Side-chain swaps in a minibinder against a Burkholderia chemotaxis protein

The binder covers two helices of a Burkholderia chemotaxis protein and the exposed edge of a strand between them. This surface is largely nonpolar, with charged residues around its margins. The 88-residue binder lays a strand along that edge and sets three helices against the rest. Every structure and outcome here is computed, so the verdicts on binding come from predicted interfaces and not from measurement.

Target sequence: MANPSNVRELPKTNPTIEDLMDLMDELDTRLSGIGNLARVCADIAGDKQGGTVQVDVAAMSGTMSFFAAEIASARISITDIYQSVGALRHGR

Starting binder sequence: MITIKDGILTIDLDEEMAEALKELRKAVEEGGSPEKIYKRLKGVFGPFLYGLKKARDDDDDDDDDIDKLVDAAQDLYEALAEFIAENN

Backbone model:
């Protein structure tokens, strides 16, 4: 079995409309995942009236690092979409 | 109202914070724009980050895990701020 060299999907110099739709779907999934994770955190916090929430420090740290990484990836996705739109407009 | 002891983060949610978290949840469920959702996240998270740094400075008995949490929280706050600024 071939061992693909691991590749993040770089923006193509010659994208199709289907490539653009795939990038937009990926961004939508990522933004929805970030939003759902924020909602879960808010639900957990909202269970206590006048309340106190206790969480493991390491777990919270890992969660926040994941959030930050996902937001940074969303910014990269947006840049990739702009580049693909530019390529499509300039006659690919 | 954040304390850190023995690897446990204790968060006392006042009414304003709890309401802000519910408004964030509502914005996500209604399908608000990413910019709107992230502005509400930043508004909740700013006071949290401030309280976290203060708790570290006041009772920092844990060395590595607390510092990692503060760094991760700072990274998240900066990522939110940069996303919001880029989309304005």
């Amino acid at each position: 079995m071939a061992n693909p060299s691991n590749v993040r999907e770089l923006p193509k110099t010659n994208p199709t409309i289907e490539d653009l739709m795939d990038l937009m779907d990926e961004l939508d999934t990522r933004l929805s995942g970030i939003g759902n994770l924020a909602r879960v955190c808010a639900d957990i916090a909202g269970d206590k009236q006048g309340g106190t929430v206790q969480v493991d420090v390491a777990a919270m740290s890992g969660t926040m690092s994941f959030f930050a990484a996902e937001i940074a990836s969303a910014r990269i996705s947006i840049t990739d979409i702009y580049q693909s739109v530019g390529a499509l407009r300039h006659g690919r | 109202m954040i304390t850190i002891k023995d690897g446990i983060l204790t968060i006392d949610l006042d009414e304003e914070m709890a309401e802000a978290l519910k408004e964030l949840r509502k914005a996500v469920e209604e399908g608000g724009s990413p910019e709107k959702i992230y502005k509400r996240l930043k508004g909740v998270f700013g006071p949290f980050l401030y309280g976290l740094k203060k708790a570290r400075d006041d009772d920092d008995d844990d060395d590595d895990d607390i510092d990692k949490l503060v760094d991760a929280a700072q990274d998240l706050y900066e990522a939110l701020a940069e996303f919001i600024a880029e989309n304005n």

Each variant is built on and compared with the working design, the best so far, which is initially the starting binder. All swaps are in the binder.

I8Y+L9H alters the binder's strand, where I8 rests on target Q54 and L9 touches target M60 while hydrogen bonding through its backbone to V55. The pair is predicted to destabilize the complex and is dropped. No reliable binding mode emerges; a polar histidine may be a poor neighbour for the methionine.

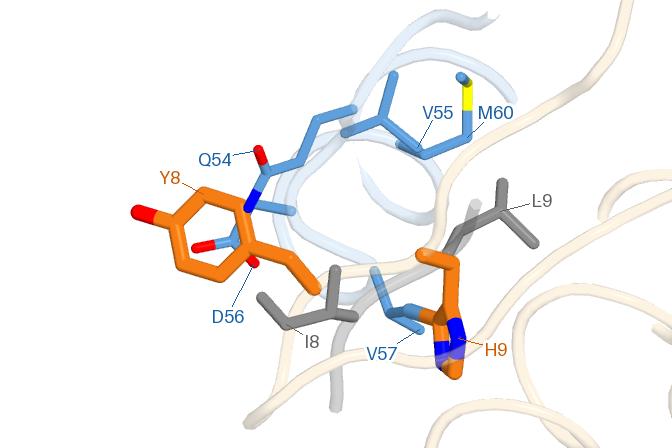
L9H and I8Y near target Q54, V55 and M60, with old side chains gray, new ones orange and target residues blue. In every panel, a dashed line is a polar contact in that particular model; the text counts only contacts that most of the models share.

In L21F+K68L+E82A, the original L21 grazes target A42 and A45, K68 makes a backbone hydrogen bond to target S61, and E82 forms a salt bridge with target R75. A large stabilization is predicted, and this becomes the working design. F21 settles against target A45, L68 lies on S61, and A82 gives up the salt bridge. Binder F45 and F48 also reach target M60. Better nonpolar packing plausibly outweighs the lost polar bonds, though no single swap can be credited.

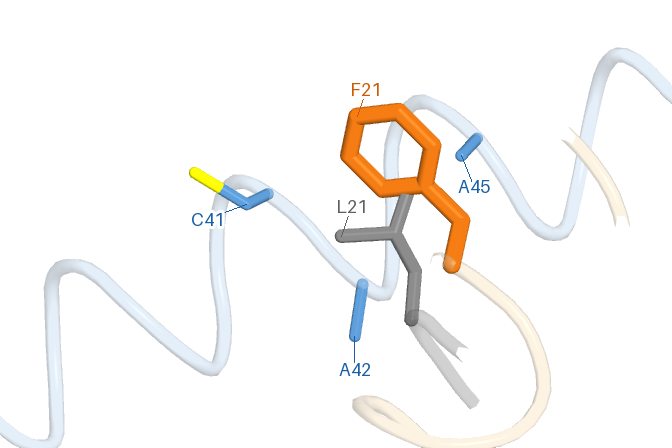
L21F beside target C41, A42 and A45.

R25K+V28T changes the first helix, where R25 lies against target A42 and V28 against target A38 and R39. Predicted stability stays about level, and the working design stands. K25 only skims target A42 and D43, while T28 keeps the valine's contacts, probably because the two have similar branched shapes.

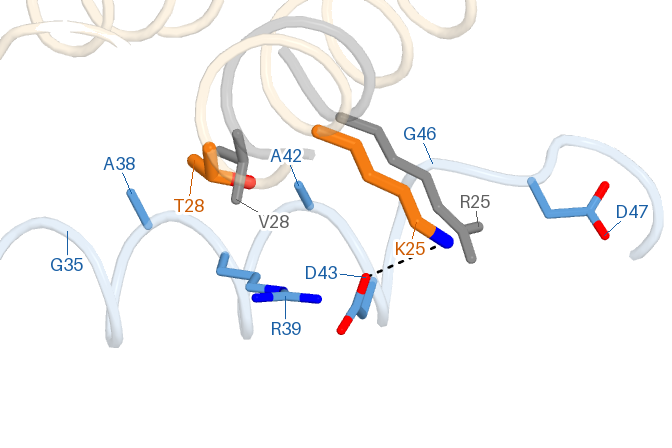
R25K and V28T facing target A38, R39, A42 and D43.

D12V+L80I replaces an aspartate that brushes target G51 and T52 and a leucine that rests on target I71. The prediction is a less stable complex, so neither swap is kept. V12 remains peripheral, I80 largely withdraws from I71, and binder F45 loses target M60. Isoleucine branches nearer the backbone and may reach less well.

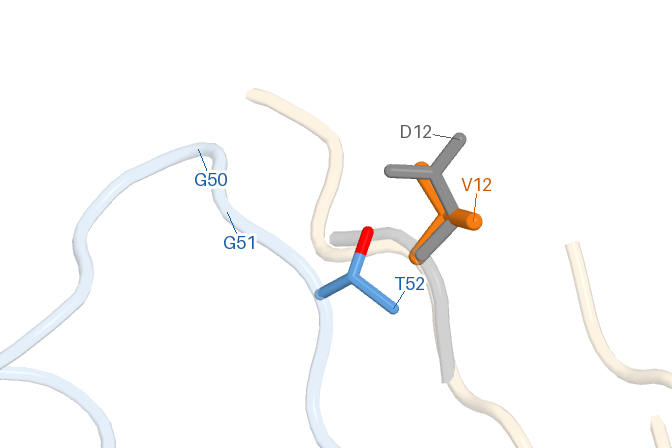
D12V beside target G50, G51 and T52.

L13G+P34I involves L13, which contacts target A45 and V53 and makes a backbone hydrogen bond to G51, and P34, which touches target L31. This variant is predicted to destabilize the complex severely and is discarded. I34 still meets L31, but G13 retains only a faint contact with G51. Removing the side chain probably leaves a gap and loosens the end of the strand.

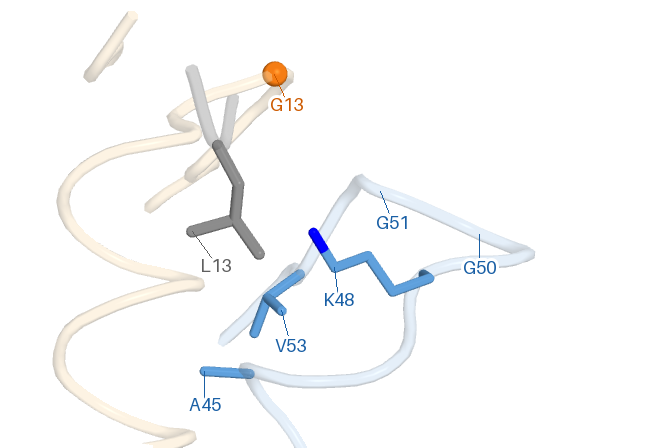
L13G amid target A45, G51 and V53.

L13M+R25K+A79T changes the same leucine, along with R25 on target A42 and A79 on target A68 and I71. The complex is predicted to lose stability, and the working design is retained. M13 keeps the bond to G51 but not the leucine's packing, K25 pairs with target D47, and T79 contacts target I71 and A72. Binder E29 also sits near target D43, a like charge. Which change costs most is unresolved.

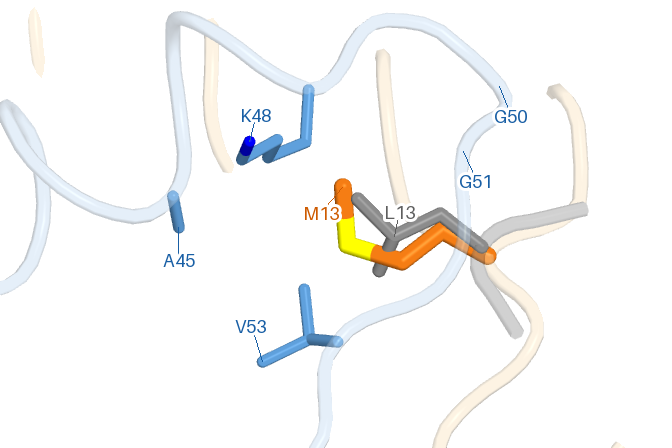
L13M near target A45, K48, G51 and V53.

L13M+V28T combines swaps at L13, on target A45 and V53, and V28, on target A38 and R39. Together they are predicted to stabilize the complex, and both are carried forward. M13 now lies against target K48 and V53, with backbone bonds to both G50 and G51. T28 preserves the earlier contacts, and binder A18 reaches target Q49. Closer engagement of the target's turn may explain the gain, although the preceding variant shows that methionine does not guarantee it.

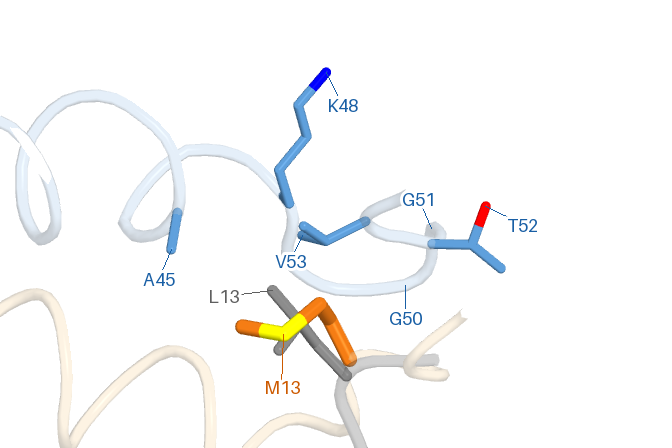
L13M with target K48, G50, G51 and V53.

In A18V+T28S+F48H, the outgoing residues touch target Q49, target A38 and R39, and target M60 and M64, respectively. A sharp destabilization is predicted, and the variant is set aside. Its position on the target is uncertain. Histidine may suit the two methionines poorly, and serine lacks threonine's methyl group.

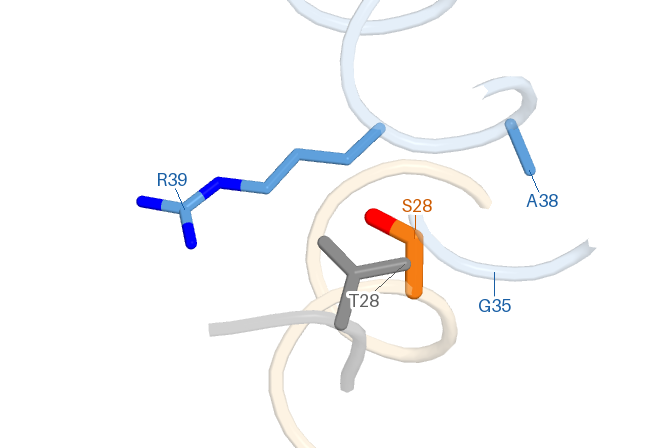
T28S near target G35, A38 and R39.

E29D+L69W shortens the glutamate near target D43 and enlarges a leucine seated among target V57, M60 and S61. The pair is predicted to destabilize the complex greatly and is not adopted. No dependable arrangement is found. Tryptophan may be too bulky for this seat, while aspartate keeps the negative charge.

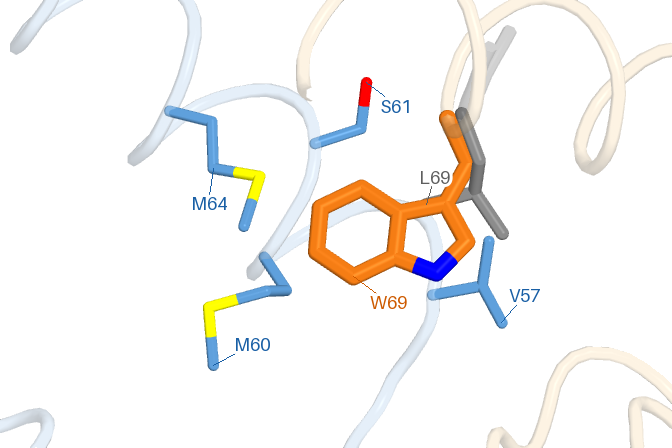
L69W among target V57, M60, S61 and M64.

L41F+N87F replaces L41, which meets target A38, and N87, which just reaches target I78. Predicted stability falls, leaving the working design in place. F41 adds target L37, but F87 finds no lasting partner, and binder L9, T28 and F45 lose contacts with target V55, A38 and M60, respectively. The ring at 41 may disturb the surrounding fit.

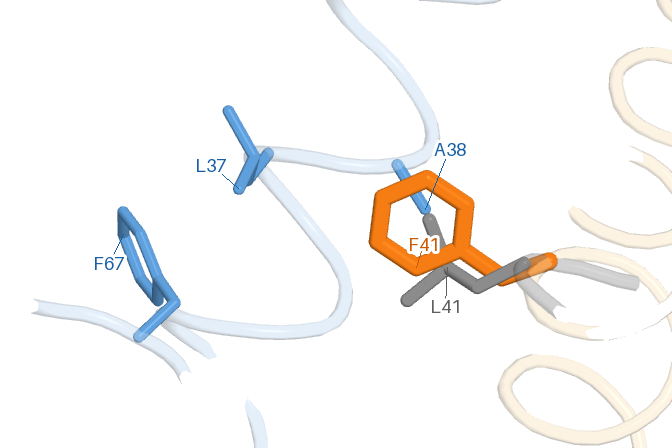
L41F beside target L37, A38 and F67.

M13W+K22Y+L68F puts aromatic rings in place of M13 on target K48 and V53, K22 at the fringe of target G46 and Q49, and L68 on target S61. The predicted destabilization is large, and all three are dropped. W13 contacts target A45, G50 and V53 but loses the backbone bond to G50. Y22 has no consistent partner, F68 stays on S61, and binder R25 loses its salt bridge to target D43. The added bulk may shift the binder.

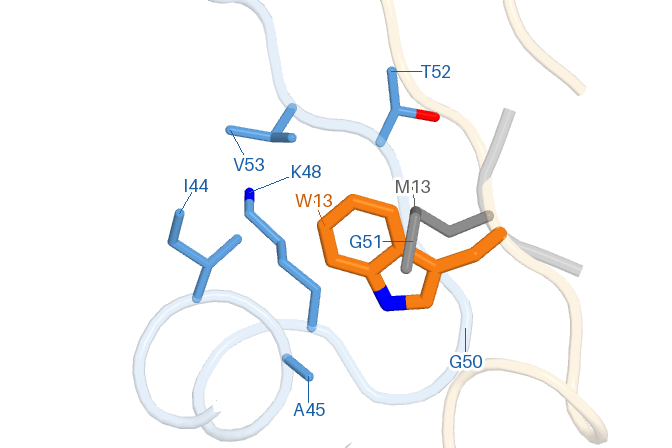
M13W near target A45, K48, G50 and V53.

G7I+P34R+L80K changes G7, whose backbone bonds to target V57, P34 on target L31, and L80 on target I71. The complex is predicted to be far less stable, so the working design stays. The binder cannot be placed with confidence. Two positive charges at formerly nonpolar contacts could be responsible, as could losing glycine's backbone freedom.

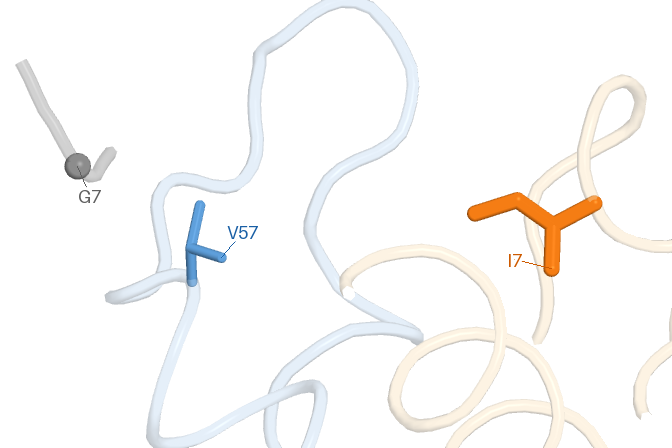
G7I beside target V57, with the variant laid onto the earlier design's pose.

A18S+A79T adds hydroxyl groups at A18, against target Q49, and A79, against target A68 and I71. Stabilization is predicted, and the pair joins the working design. S18 stays on Q49, while T79 keeps both partners and adds target A72. That broader contact may help, but A79T also appeared in a losing combination, so any benefit seems to depend on context.

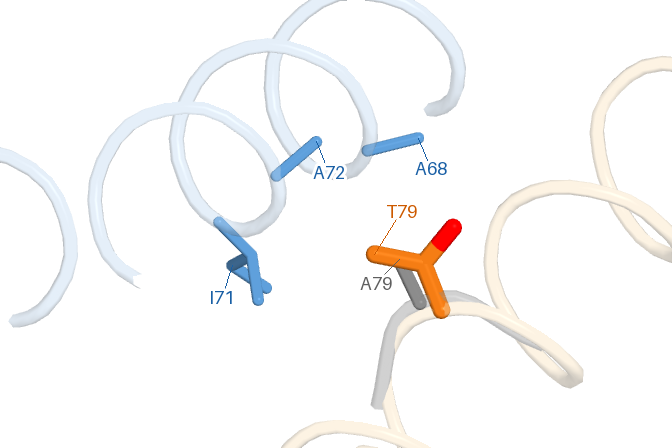
A79T facing target A68, I71 and A72.

I11V+E29I swaps I11, backbone-bonded to target V53, and E29, close to target D43. The variant is predicted to leave stability essentially unchanged and is not kept. V11 maintains the strand bond, and I29 trades the like-charge approach for contact with target R39. That repulsion may be minor, or the two swaps may offset each other.

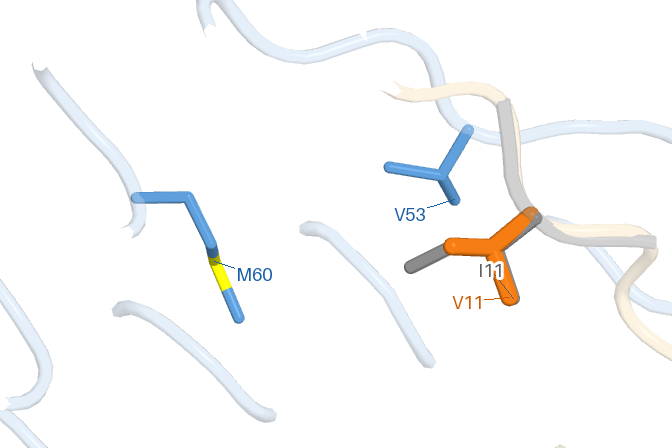
I11V near target V53 and M60.

In D12Q+Y38L, D12 has only glancing contact with target G51 and T52, while Y38 lies on target I34 and I71. These swaps are predicted to stabilize the complex and are carried forward. Q12 hydrogen bonds to the backbone of target G50 and G51, L38 retains I71, and binder I37 gains target G35. Glutamine's longer, hydrogen-donating side chain plausibly suits the turn, and the smaller leucine may let the helix settle.

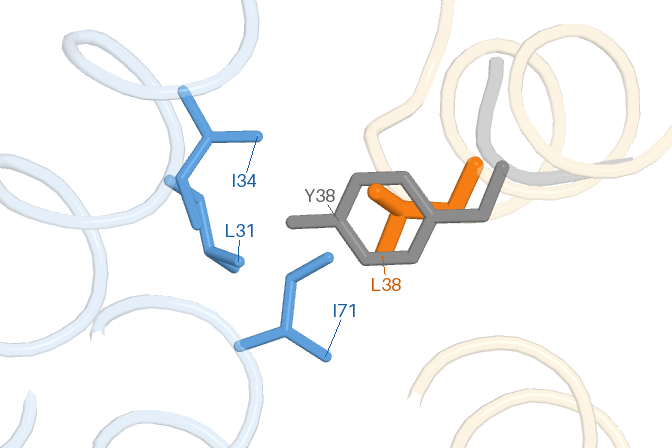
Y38L near target L31, I34 and I71.

F48L+A72F removes a ring that touches target M60 and M64 and adds one at an alanine on M64. Little net change in stability is predicted, and the working design remains. L48 makes no persistent contact, whereas F72 spans target S61, M64 and S65. Packing gained at one position may compensate for packing lost at the other.

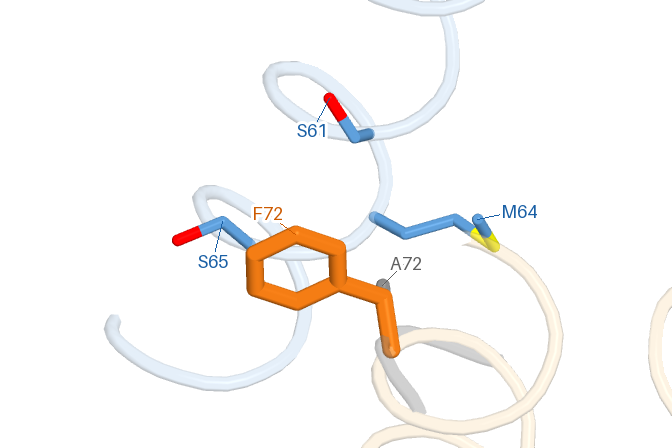
A72F against target S61, M64 and S65.

L24F+L69Y+F83Y enlarges L24 on target A38 and A42, L69 on target V57, M60 and S61, and F83 on target I71, R75 and I78. Predicted stability drops steeply, and the variant is discarded. No trustworthy complex is obtained. As with L69W, crowding at 69 is plausible, but neither variant tests that position alone.

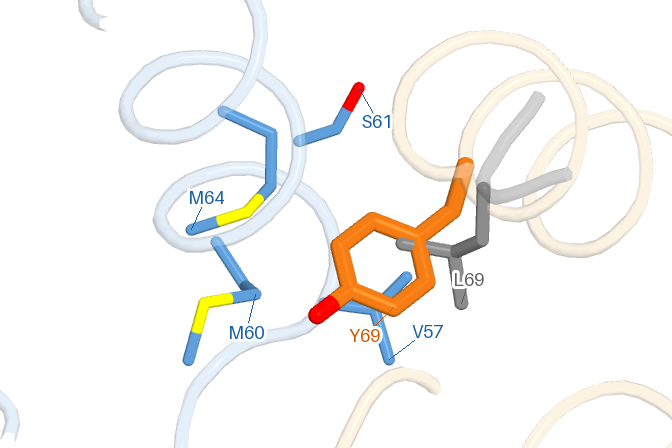
L69Y among target V57, M60, S61 and M64.

M13L+E29D restores leucine where M13 contacts target A45, K48, G51 and V53 and bonds to the backbone of G50 and G51; it also shortens E29 near target D43. This is predicted to destabilize the complex and is dropped. L13 keeps K48, V53 and the G51 bond but loses the G50 bond, and binder S18 leaves target Q49. D29 remains near D43. Methionine seems the better fit to the turn here, though the aspartate may share the cost.

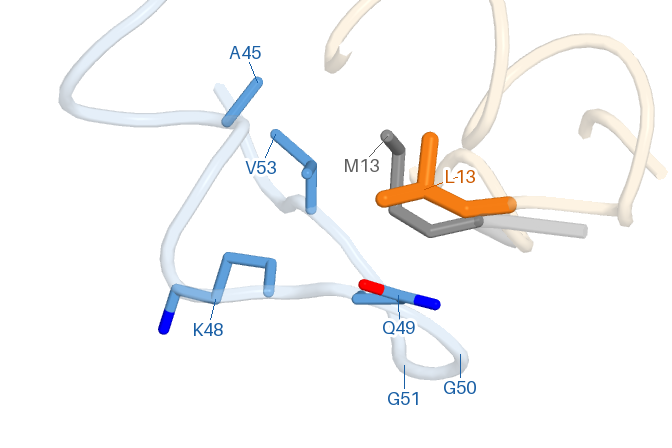
M13L near target A45, K48, G50, G51 and V53.

The best design overall carries D12Q+L13M+A18S+L21F+V28T+Y38L+K68L+A79T+E82A. It has a confidently modelled interface and is predicted to form a much more stable complex than the starting binder.

Final binder sequence: MITIKDGILTIQMDEEMSEAFKELRKATEEGGSPEKILKRLKGVFGPFLYGLKKARDDDDDDDDDIDLLVDAAQDLYETLAAFIAENN

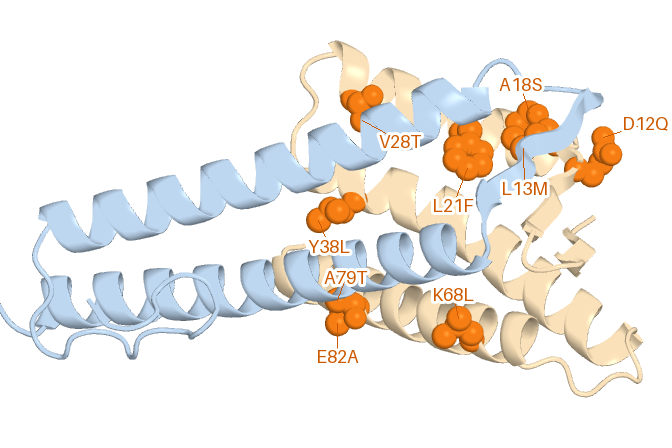
The final complex, with the target pale blue, the binder pale orange and side chains that differ from the start as orange spheres.

Against this target, the predictions favor a binder strand, residues 7 to 13, that pairs with the target's backbone from G50 to V57. It ends best with a hydrogen-bond donor such as glutamine at 12 and a flexible nonpolar side chain such as methionine at 13. On the first helix, they favor phenylalanine at 21 over target C41, A42 and A45, with valine or threonine at 28. Binder L9, F45, F48, L69 and L76 cover the target's M60 and M64 patch, L68 lies on target S61, and binder L38, T79, L80 and F83 surround target I71. Binder R25 pairs with target D43 and D47, and binder E86 with target R75, while the salt bridge from 82 appears dispensable.

The predictions disfavor glycine or tryptophan at 13, large aromatic rings at 69, histidine facing the target's methionines, and positive charges at 34 and 80. Because every variant combines swaps, these preferences are inferences about groups of changes, and actual binding remains untested.